Shaping a nanobody against a DUF4325 domain-containing protein

The target is a DUF4325 domain-containing protein from Bacteroidota, and the chain shown may be just one domain of it. Its site is largely helical, with loops alongside. Structures and effects on binding are all computed here, and none is measured in an experiment.

The target sequence is MSVINITDITHSKRAISAADGEVLFDKIKSHIDKKEKVVLDFSGIELTITAFLNSSIGKLYSLYSSDEIKEHLDIKNLPNEEISLLKLVIDRAKQRFTKEYPSDLDSIDIVNED

The starting nanobody is QVQLQESGGGLVQAGGSLRLSCVASGRSVSDYINVWFRQAPGKERKFVAAIDGGKTTYAESVKGRFTISRDNAKNTVHLQMNSLKPEDTAVYYCHSAEYLSSNDYWGKGTQVTVSS

A model of the two together, with the target as the first chain:
Amino acid sequence: MSVINITDITHSKRAISAADGEVLFDKIKSHIDKKEKVVLDFSGIELTITAFLNSSIGKLYSLYSSDEIKEHLDIKNLPNEEISLLKLVIDRAKQRFTKEYPSDLDSIDIVNED
Amino acid sequence: QVQLQESGGGLVQAGGSLRLSCVASGRSVSDYINVWFRQAPGKERKFVAAIDGGKTTYAESVKGRFTISRDNAKNTVHLQMNSLKPEDTAVYYCHSAEYLSSNDYWGKGTQVTVSS
Repeated sequence: MSVINITDITHSKRAISAADGEVLFDKIKSHIDKKEKVVLDFSGIELTITAFLNSSIGKLYSLYSSDEIKEHLDIKNLPNEEISLLKLVIDRAKQRFTKEYPSDLDSIDIVNED
Repeated sequence: QVQLQESGGGLVQAGGSLRLSCVASGRSVSDYINVWFRQAPGKERKFVAAIDGGKTTYAESVKGRFTISRDNAKNTVHLQMNSLKPEDTAVYYCHSAEYLSSNDYWGKGTQVTVSS
């Protein structure tokens, strides 16, 4: 199991750039292709927007099934305010790429530890 | 080119209500994920509410008090803010994102000030 610190990619408390999102996407893709579990750690991120989330996580649904992503990808320490935005991005990606209806049962595990 | 223009901000006493509007030009609001963010003094922008199709979602801090809606005929997104608190004081930004591209659009922001 590998951990990716988002701040190591963004060098900022803001995860807002599609270019940074594409760097993250490539790292996640490398792990999923190897059947390795990867955890995205959003510690230190104070703002994210759809440009970053879609280019990094939403785009995964163009290459992998929802089950493959759920099995290999976990997310930690996303600010509570931003969790709803990520869920919306994931739901839209599923509709576009996989023809699946969005549901709580198909969501990536998002874990904020106290 | 997509341009977003917010309106409806102002000074209101705690417990009061305001309705923000965001008028889009260039493309239909139905083609985007439409989001409100807010930025309190000295803090980073924070998510408030989003609407995508018929689906709405809210930050926990505003749930039950704020309602996001869309008027496709006027190409406008609204944020109805009720039971306002001093901690809701911020610049409110309208944001539109294309799902399939890296294009994001921001308004200039509208000031909301809630006095006690």

Numbering runs sequentially along each chain, without any antibody scheme. The target offers a helical stretch from Glu81 to Arg96, a patch from Glu46 to Asn54, and Arg14 and Ala18 nearby. Substitutions are always in the nanobody, and each design is compared with the parent, the best design so far.

What happens if Asp52 goes to Tyr and Lys55 to Arg? In CDR2, Asp52 rests against the target's Leu88 and forms a salt bridge with its Arg92, while Lys55 pairs with its Asp91. The design is predicted to bind far worse, with no reliable placement on the target. Arginine keeps its position positive, but tyrosine trades a small acid for a large ring, making it the likelier cause.

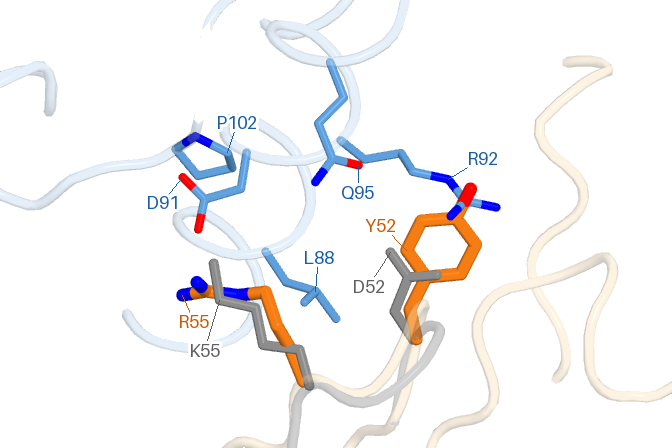
Asp52 to Tyr and Lys55 to Arg are laid onto the parent's pose near the target's Leu88, Asp91 and Arg92, with old side chains gray, new ones orange and target residues blue. Dashes in these pictures mark polar contacts in a single prediction; only those that persist from model to model count as bonds in the text.

His95, at the base of CDR3, only grazes the target's Ile49 and Thr50. What does His95 to Ser do? Predicted binding is far worse, and the complex becomes uncertain. Such faint contacts do not explain this, though the histidine may support the loop or fill space that serine cannot.

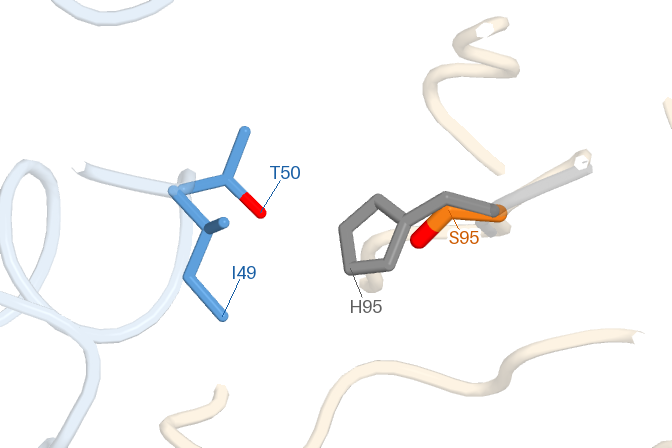
His95 to Ser is overlaid on the parent's pose beside the target's Ile49 and Thr50.

How about Ser102 to Gln, where the CDR3 serine brushes the target's Ala18 and Ala51? This design is predicted to bind about as well as the parent, which stays. Glutamine settles against Ala18 and the nanobody's Thr57 reaches the target's Leu88, but its Asp104 leaves Ala51. These small changes may cancel.

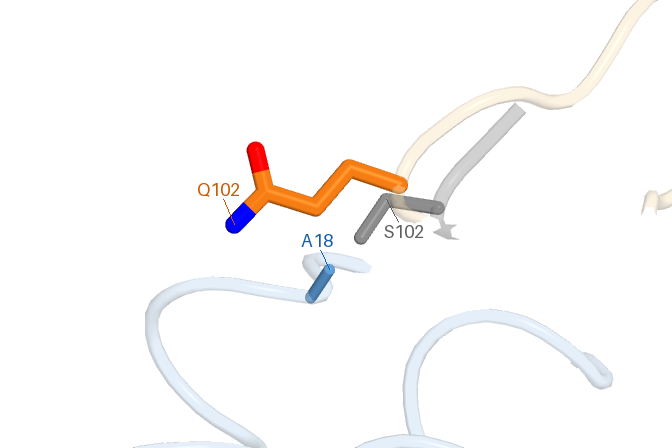
Ser102 to Gln is shown with the target's Ala18.

Take Asp52 to Gln with Tyr58 to His. The aspartate pairs with the target's Arg92, and the CDR2 tyrosine scarcely meets its Ser84. Which way does this go? It is predicted to bind far worse, and no trustworthy pose emerges. Glutamine is longer and uncharged, which could spoil the pairing, but His58 may share the blame.

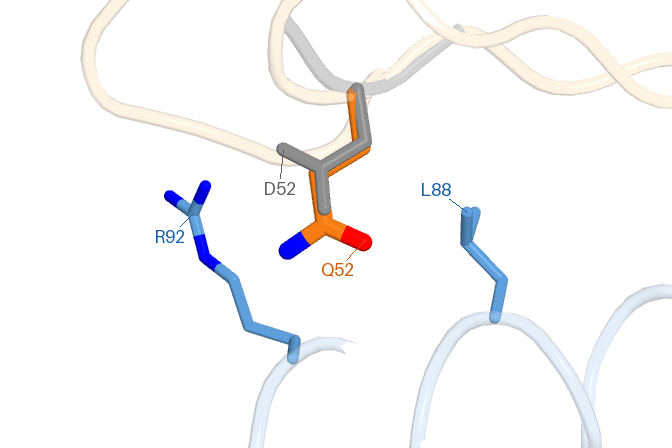
Asp52 to Gln is laid onto the parent's pose near the target's Leu88 and Arg92.

And if the same residues, facing the target's Arg92 and Ser84, change by Asp52 to Glu and Tyr58 to Arg? Again the prediction is far worse binding, with no dependable pose. Keeping the acid is not enough in this pair. Glutamate may be too long, or Arg58 may be disruptive by itself.

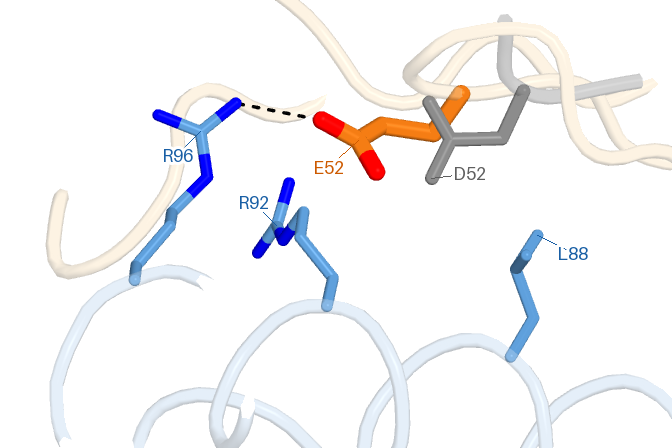
Asp52 to Glu is shown with the target's Leu88, Arg92 and Arg96.

What of Asp52 to Asn with Asn103 to Asp? This moves a negative charge from beside the target's Arg92 to a CDR3 position with no lasting target contact. The design is predicted to bind far worse and cannot be placed with confidence. Asparagine nearly matches aspartate in shape, so charge at position 52 may matter, although Asp103 is not cleared.

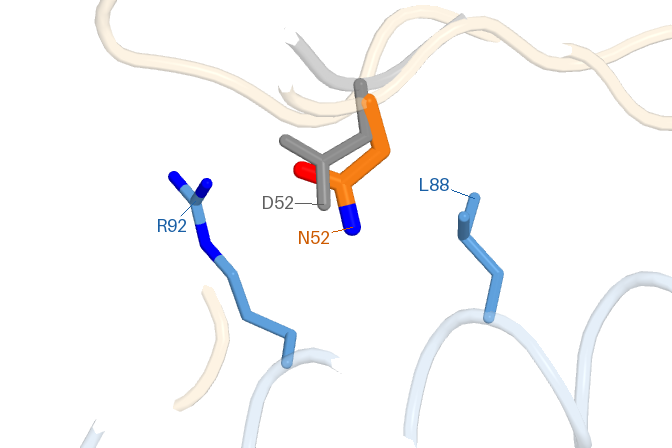
Asp52 to Asn is overlaid on the parent's pose by the target's Leu88 and Arg92.

Ala50 in CDR2 just reaches the target's Leu88, and Ser101 in CDR3 makes no steady contact. How do Ala50 to Arg and Ser101 to Asn fare? Far worse binding is predicted, with no clear arrangement of the partners. A long, charged side chain may not fit beside the leucine, but the pair does not isolate that effect.

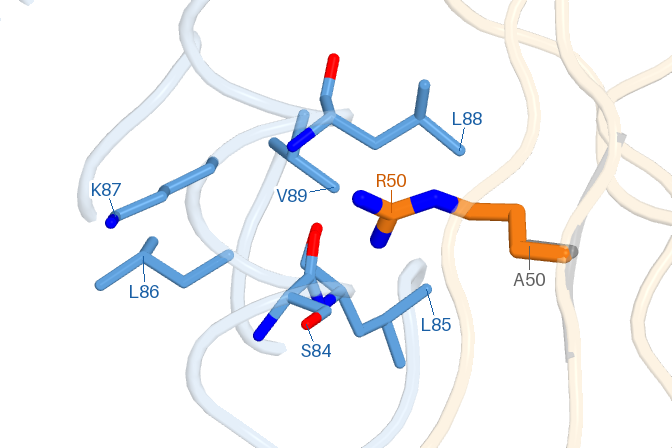
Ala50 to Arg is laid onto the parent's pose along the target's Ser84 to Val89.

Now consider Ala50 to Pro with Leu100 to Ile. The alanine is close to the target's Leu88, and the CDR3 leucine lies against its Arg96. What follows? The design is predicted to bind far worse, and its pose is unreliable. Proline removes a backbone hydrogen-bond donor and isoleucine branches close to the backbone, so either could distort the binding surface.

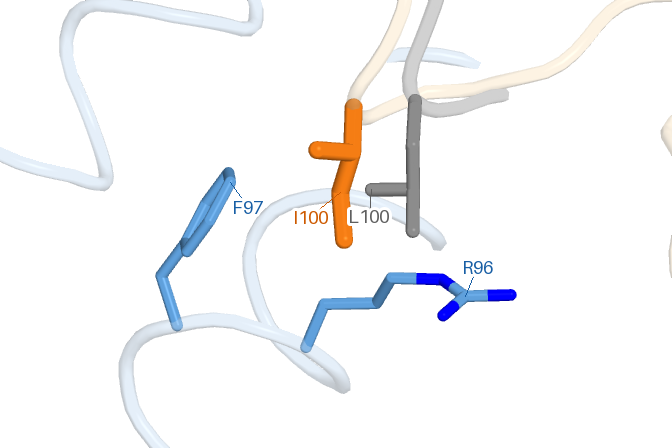
Leu100 to Ile is shown with the target's Arg96 and Phe97.

What comes of Asp52 to Pro and Leu100 to Val, replacing residues that meet the target's Arg92 and Arg96? Predicted binding falls far below the parent's, without a credible pose. Proline cannot form a salt bridge and constrains CDR2, while valine has less reach than leucine. Both could contribute.

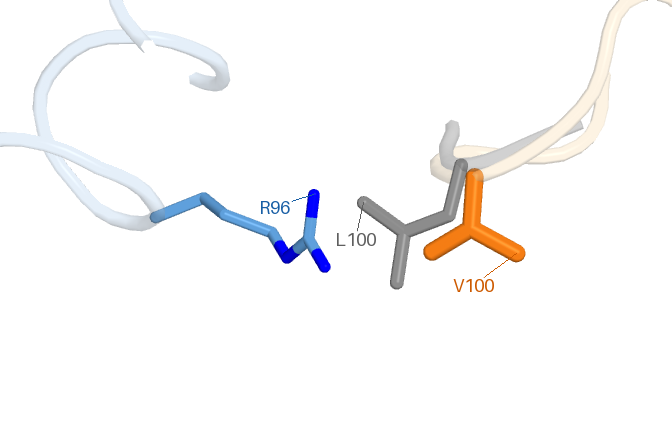
Leu100 to Val is overlaid on the parent's pose near the target's Arg96.

Suppose Tyr58 goes to Asn and Leu100 to Arg, giving up a light touch on the target's Ser84 and packing on its Arg96. Where does that leave us? This design is predicted to bind far worse, with no settled placement. Arg100 would bring positive charge toward Arg96, though losing the ring at position 58 could also matter.

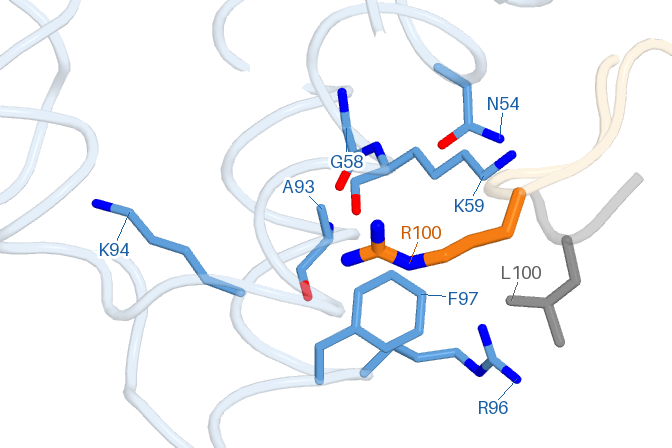
Leu100 to Arg is laid onto the parent's pose among the target's Asn54, Lys94, Arg96 and Phe97.

Tyr99 in CDR3 packs against the target's Arg92, Ala93 and Arg96, hydrogen bonds to the backbone of the first two, and uses its own backbone to bond with the target's Asn54. Leu100 also meets Arg96. What do Tyr99 to Arg and Leu100 to Tyr bring? The prediction is far worse binding and an uncertain complex. Replacing a well-packed ring with a positive charge among arginines is a plausible cause, with the bulk of Tyr100 another.

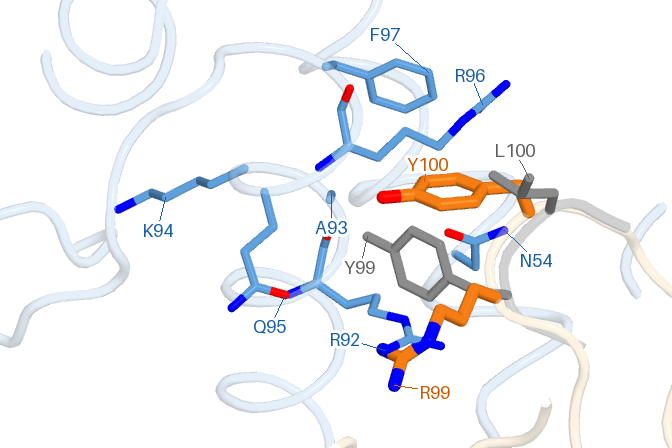
Tyr99 to Arg and Leu100 to Tyr are overlaid on the parent's pose near the target's Asn54, Arg92, Ala93 and Arg96.

What does Leu100 to Glu do alone, at that contact with the target's Arg96? It is predicted to bind better, and becomes the parent. Glutamate still lies against Arg96. The nanobody's Tyr99 shifts a hydrogen bond from the backbone of the target's Ala93 to that of Leu88, and its Asp104 leaves the target's Ala51. No new salt bridge appears at this step, but an acid probably suits this positive neighborhood.

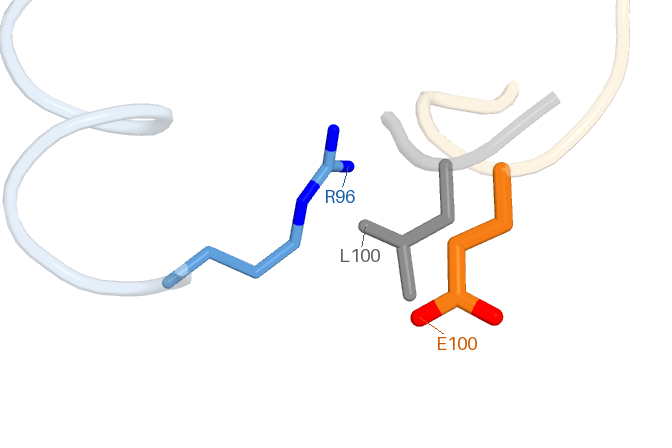
Leu100 to Glu is shown with the target's Arg96.

Next come Tyr99 to Trp and Asn103 to Asp. The tyrosine now packs on the target's Asn54, Val89 and Arg92 and hydrogen bonds with Asn54 and Leu88, while Asn103 has no regular partner. How does the pair do? Better binding is predicted, and both substitutions carry forward. Tryptophan keeps that packing and the backbone bond to Asn54, loses the bond to Leu88, and spreads against the target's Thr50 and Leu88. The target's Arg92 now pairs with Glu100 instead of Asp52. Since Asp103 still makes no steady contact, the larger ring is the likelier contributor, though it is not tested alone.

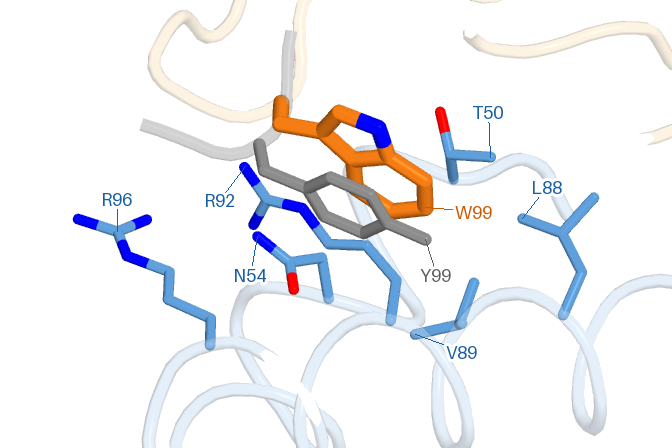
Tyr99 to Trp is shown among the target's Thr50, Asn54, Leu88, Val89, Arg92 and Arg96.

In CDR3, Ala97 lightly touches the target's Thr50, and Ser102 its Ala18. What is the effect of Ala97 to Ser with Ser102 to Val? The design is predicted to bind worse, so the parent stands. Serine hydrogen bonds to Thr50 and valine packs on Ala18, yet Trp99 loses the target's Thr50 and Leu88, and the Arg92 salt bridge passes back from Glu100 to Asp52. The new contacts may come at the cost of how the loop sits.

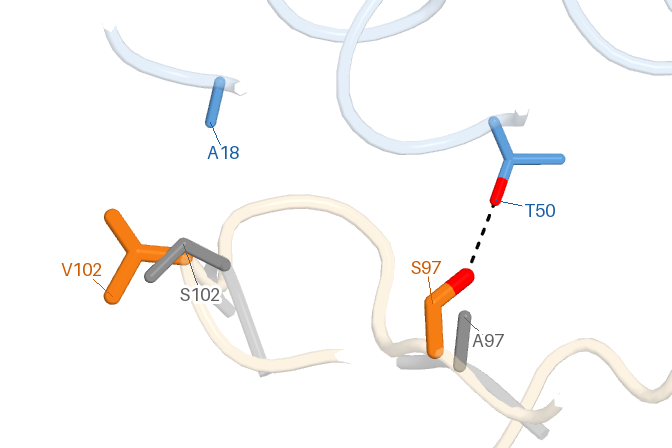
Ala97 to Ser and Ser102 to Val are shown with the target's Thr50 and Ala18.

Back in CDR2, Lys55 pairs with the target's Asp91, and Thr57 lies on its Ser84 and Leu88. What about Lys55 to Arg and Thr57 to Tyr? This design is predicted to bind better and takes over as parent. Arginine keeps the salt bridge and reaches the target's Pro102, despite nearing its positive Lys87. Tyrosine covers Lys87 and Leu88 and hydrogen bonds to Asp91, while Asp52 regains its bridge to Arg92. Fuller coverage of the helix probably helps, but the credit cannot be divided. Arg55 is tolerated here, which points toward Tyr52 as the trouble in their earlier pairing.

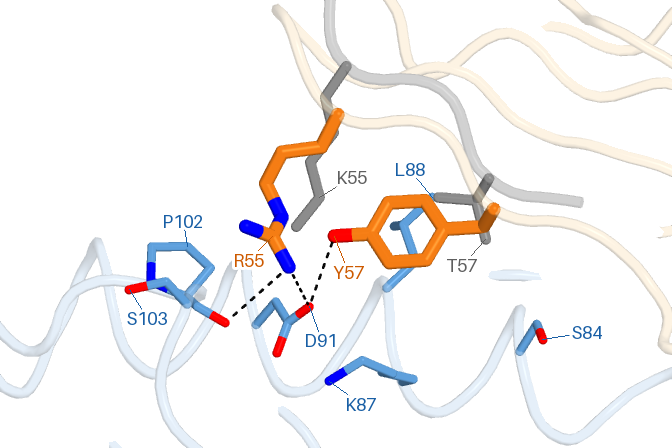
Lys55 to Arg and Thr57 to Tyr are shown near the target's Ser84, Lys87, Leu88, Asp91 and Pro102.

How do Asp52 to Thr and His95 to Tyr fare, given that the aspartate meets the target's Leu88 and Arg92 and the histidine skims its Ile49? They are predicted to bind far worse. Threonine keeps Leu88 but loses Arg92, while tyrosine packs on Ile49 and hydrogen bonds to the target's Thr50. The lost acid may outweigh those gains, or position 95 may simply need histidine.

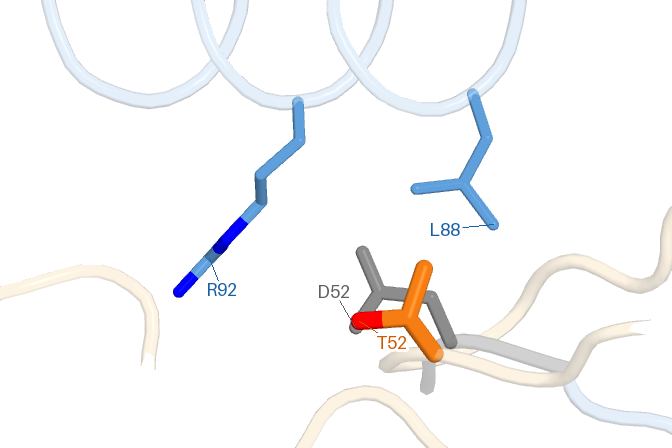
Asp52 to Thr is shown with the target's Leu88 and Arg92.

Consider Asp52 to Asn with Trp99 to Tyr. The aspartate is paired with the target's Arg92, and the tryptophan contacts its Asn54, Val89, Arg92 and Arg96. What is the result? Predicted binding is far worse, and neither substitution is kept. Asparagine retains packing on the target's Leu88 and Arg92 without the salt bridge. Tyrosine loses Asn54 and Val89 and shifts toward the target's Gly58, Ala93 and Phe97. Earlier parents work with Tyr99, so suspicion falls on Asn52, though the smaller ring may add to the loss.

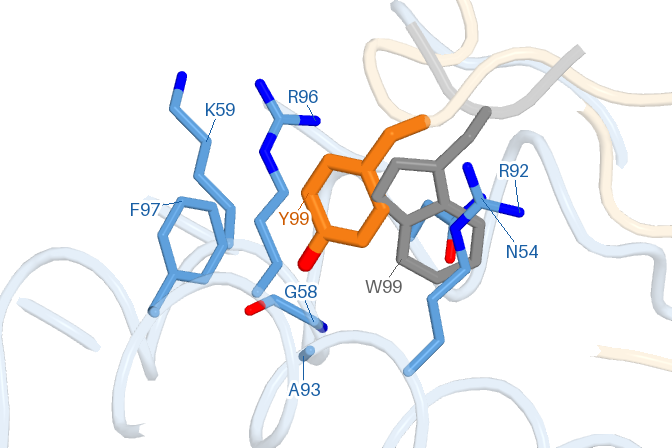
Trp99 to Tyr is shown among the target's Asn54, Gly58, Arg92, Ala93, Arg96 and Phe97.

The best design overall carries Lys55 to Arg, Thr57 to Tyr, Tyr99 to Trp, Leu100 to Glu and Asn103 to Asp. It is predicted to bind far better than the start, with a confidently modelled interface in which Glu100 forms a salt bridge with the target's Arg96.

Its sequence is QVQLQESGGGLVQAGGSLRLSCVASGRSVSDYINVWFRQAPGKERKFVAAIDGGRTYYAESVKGRFTISRDNAKNTVHLQMNSLKPEDTAVYYCHSAEWESSDDYWGKGTQVTVSS

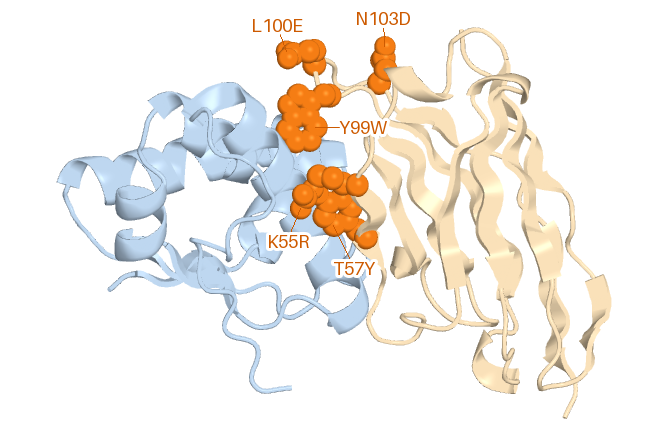
The whole final complex has the target in pale blue and the nanobody in pale orange, with side chains that differ from the start as orange spheres.

What, then, does this target want? The predictions favor acids at nanobody positions 52 and 100, facing the target's Arg92 and Arg96, and a large aromatic at 99 lying across its Asn54, Val89 and Arg92. They favor arginine at 55 together with tyrosine at 57, engaging the target's Asp91 and covering its Lys87 and Leu88. The framework, never varied here, supplies the rest: Phe37 and Trp106 meet the target's Ile49, Phe47 meets its Leu85, and Glu44 pairs with its Arg14.

The predictions argue against replacing Asp52, since every design that does so fares far worse, although each carries a second substitution. They also favor keeping His95 and, less conclusively, Ala50 and Tyr58, and avoiding positive charge at 99 and 100. Extra contact from position 102 brings no predicted gain in the designs tried.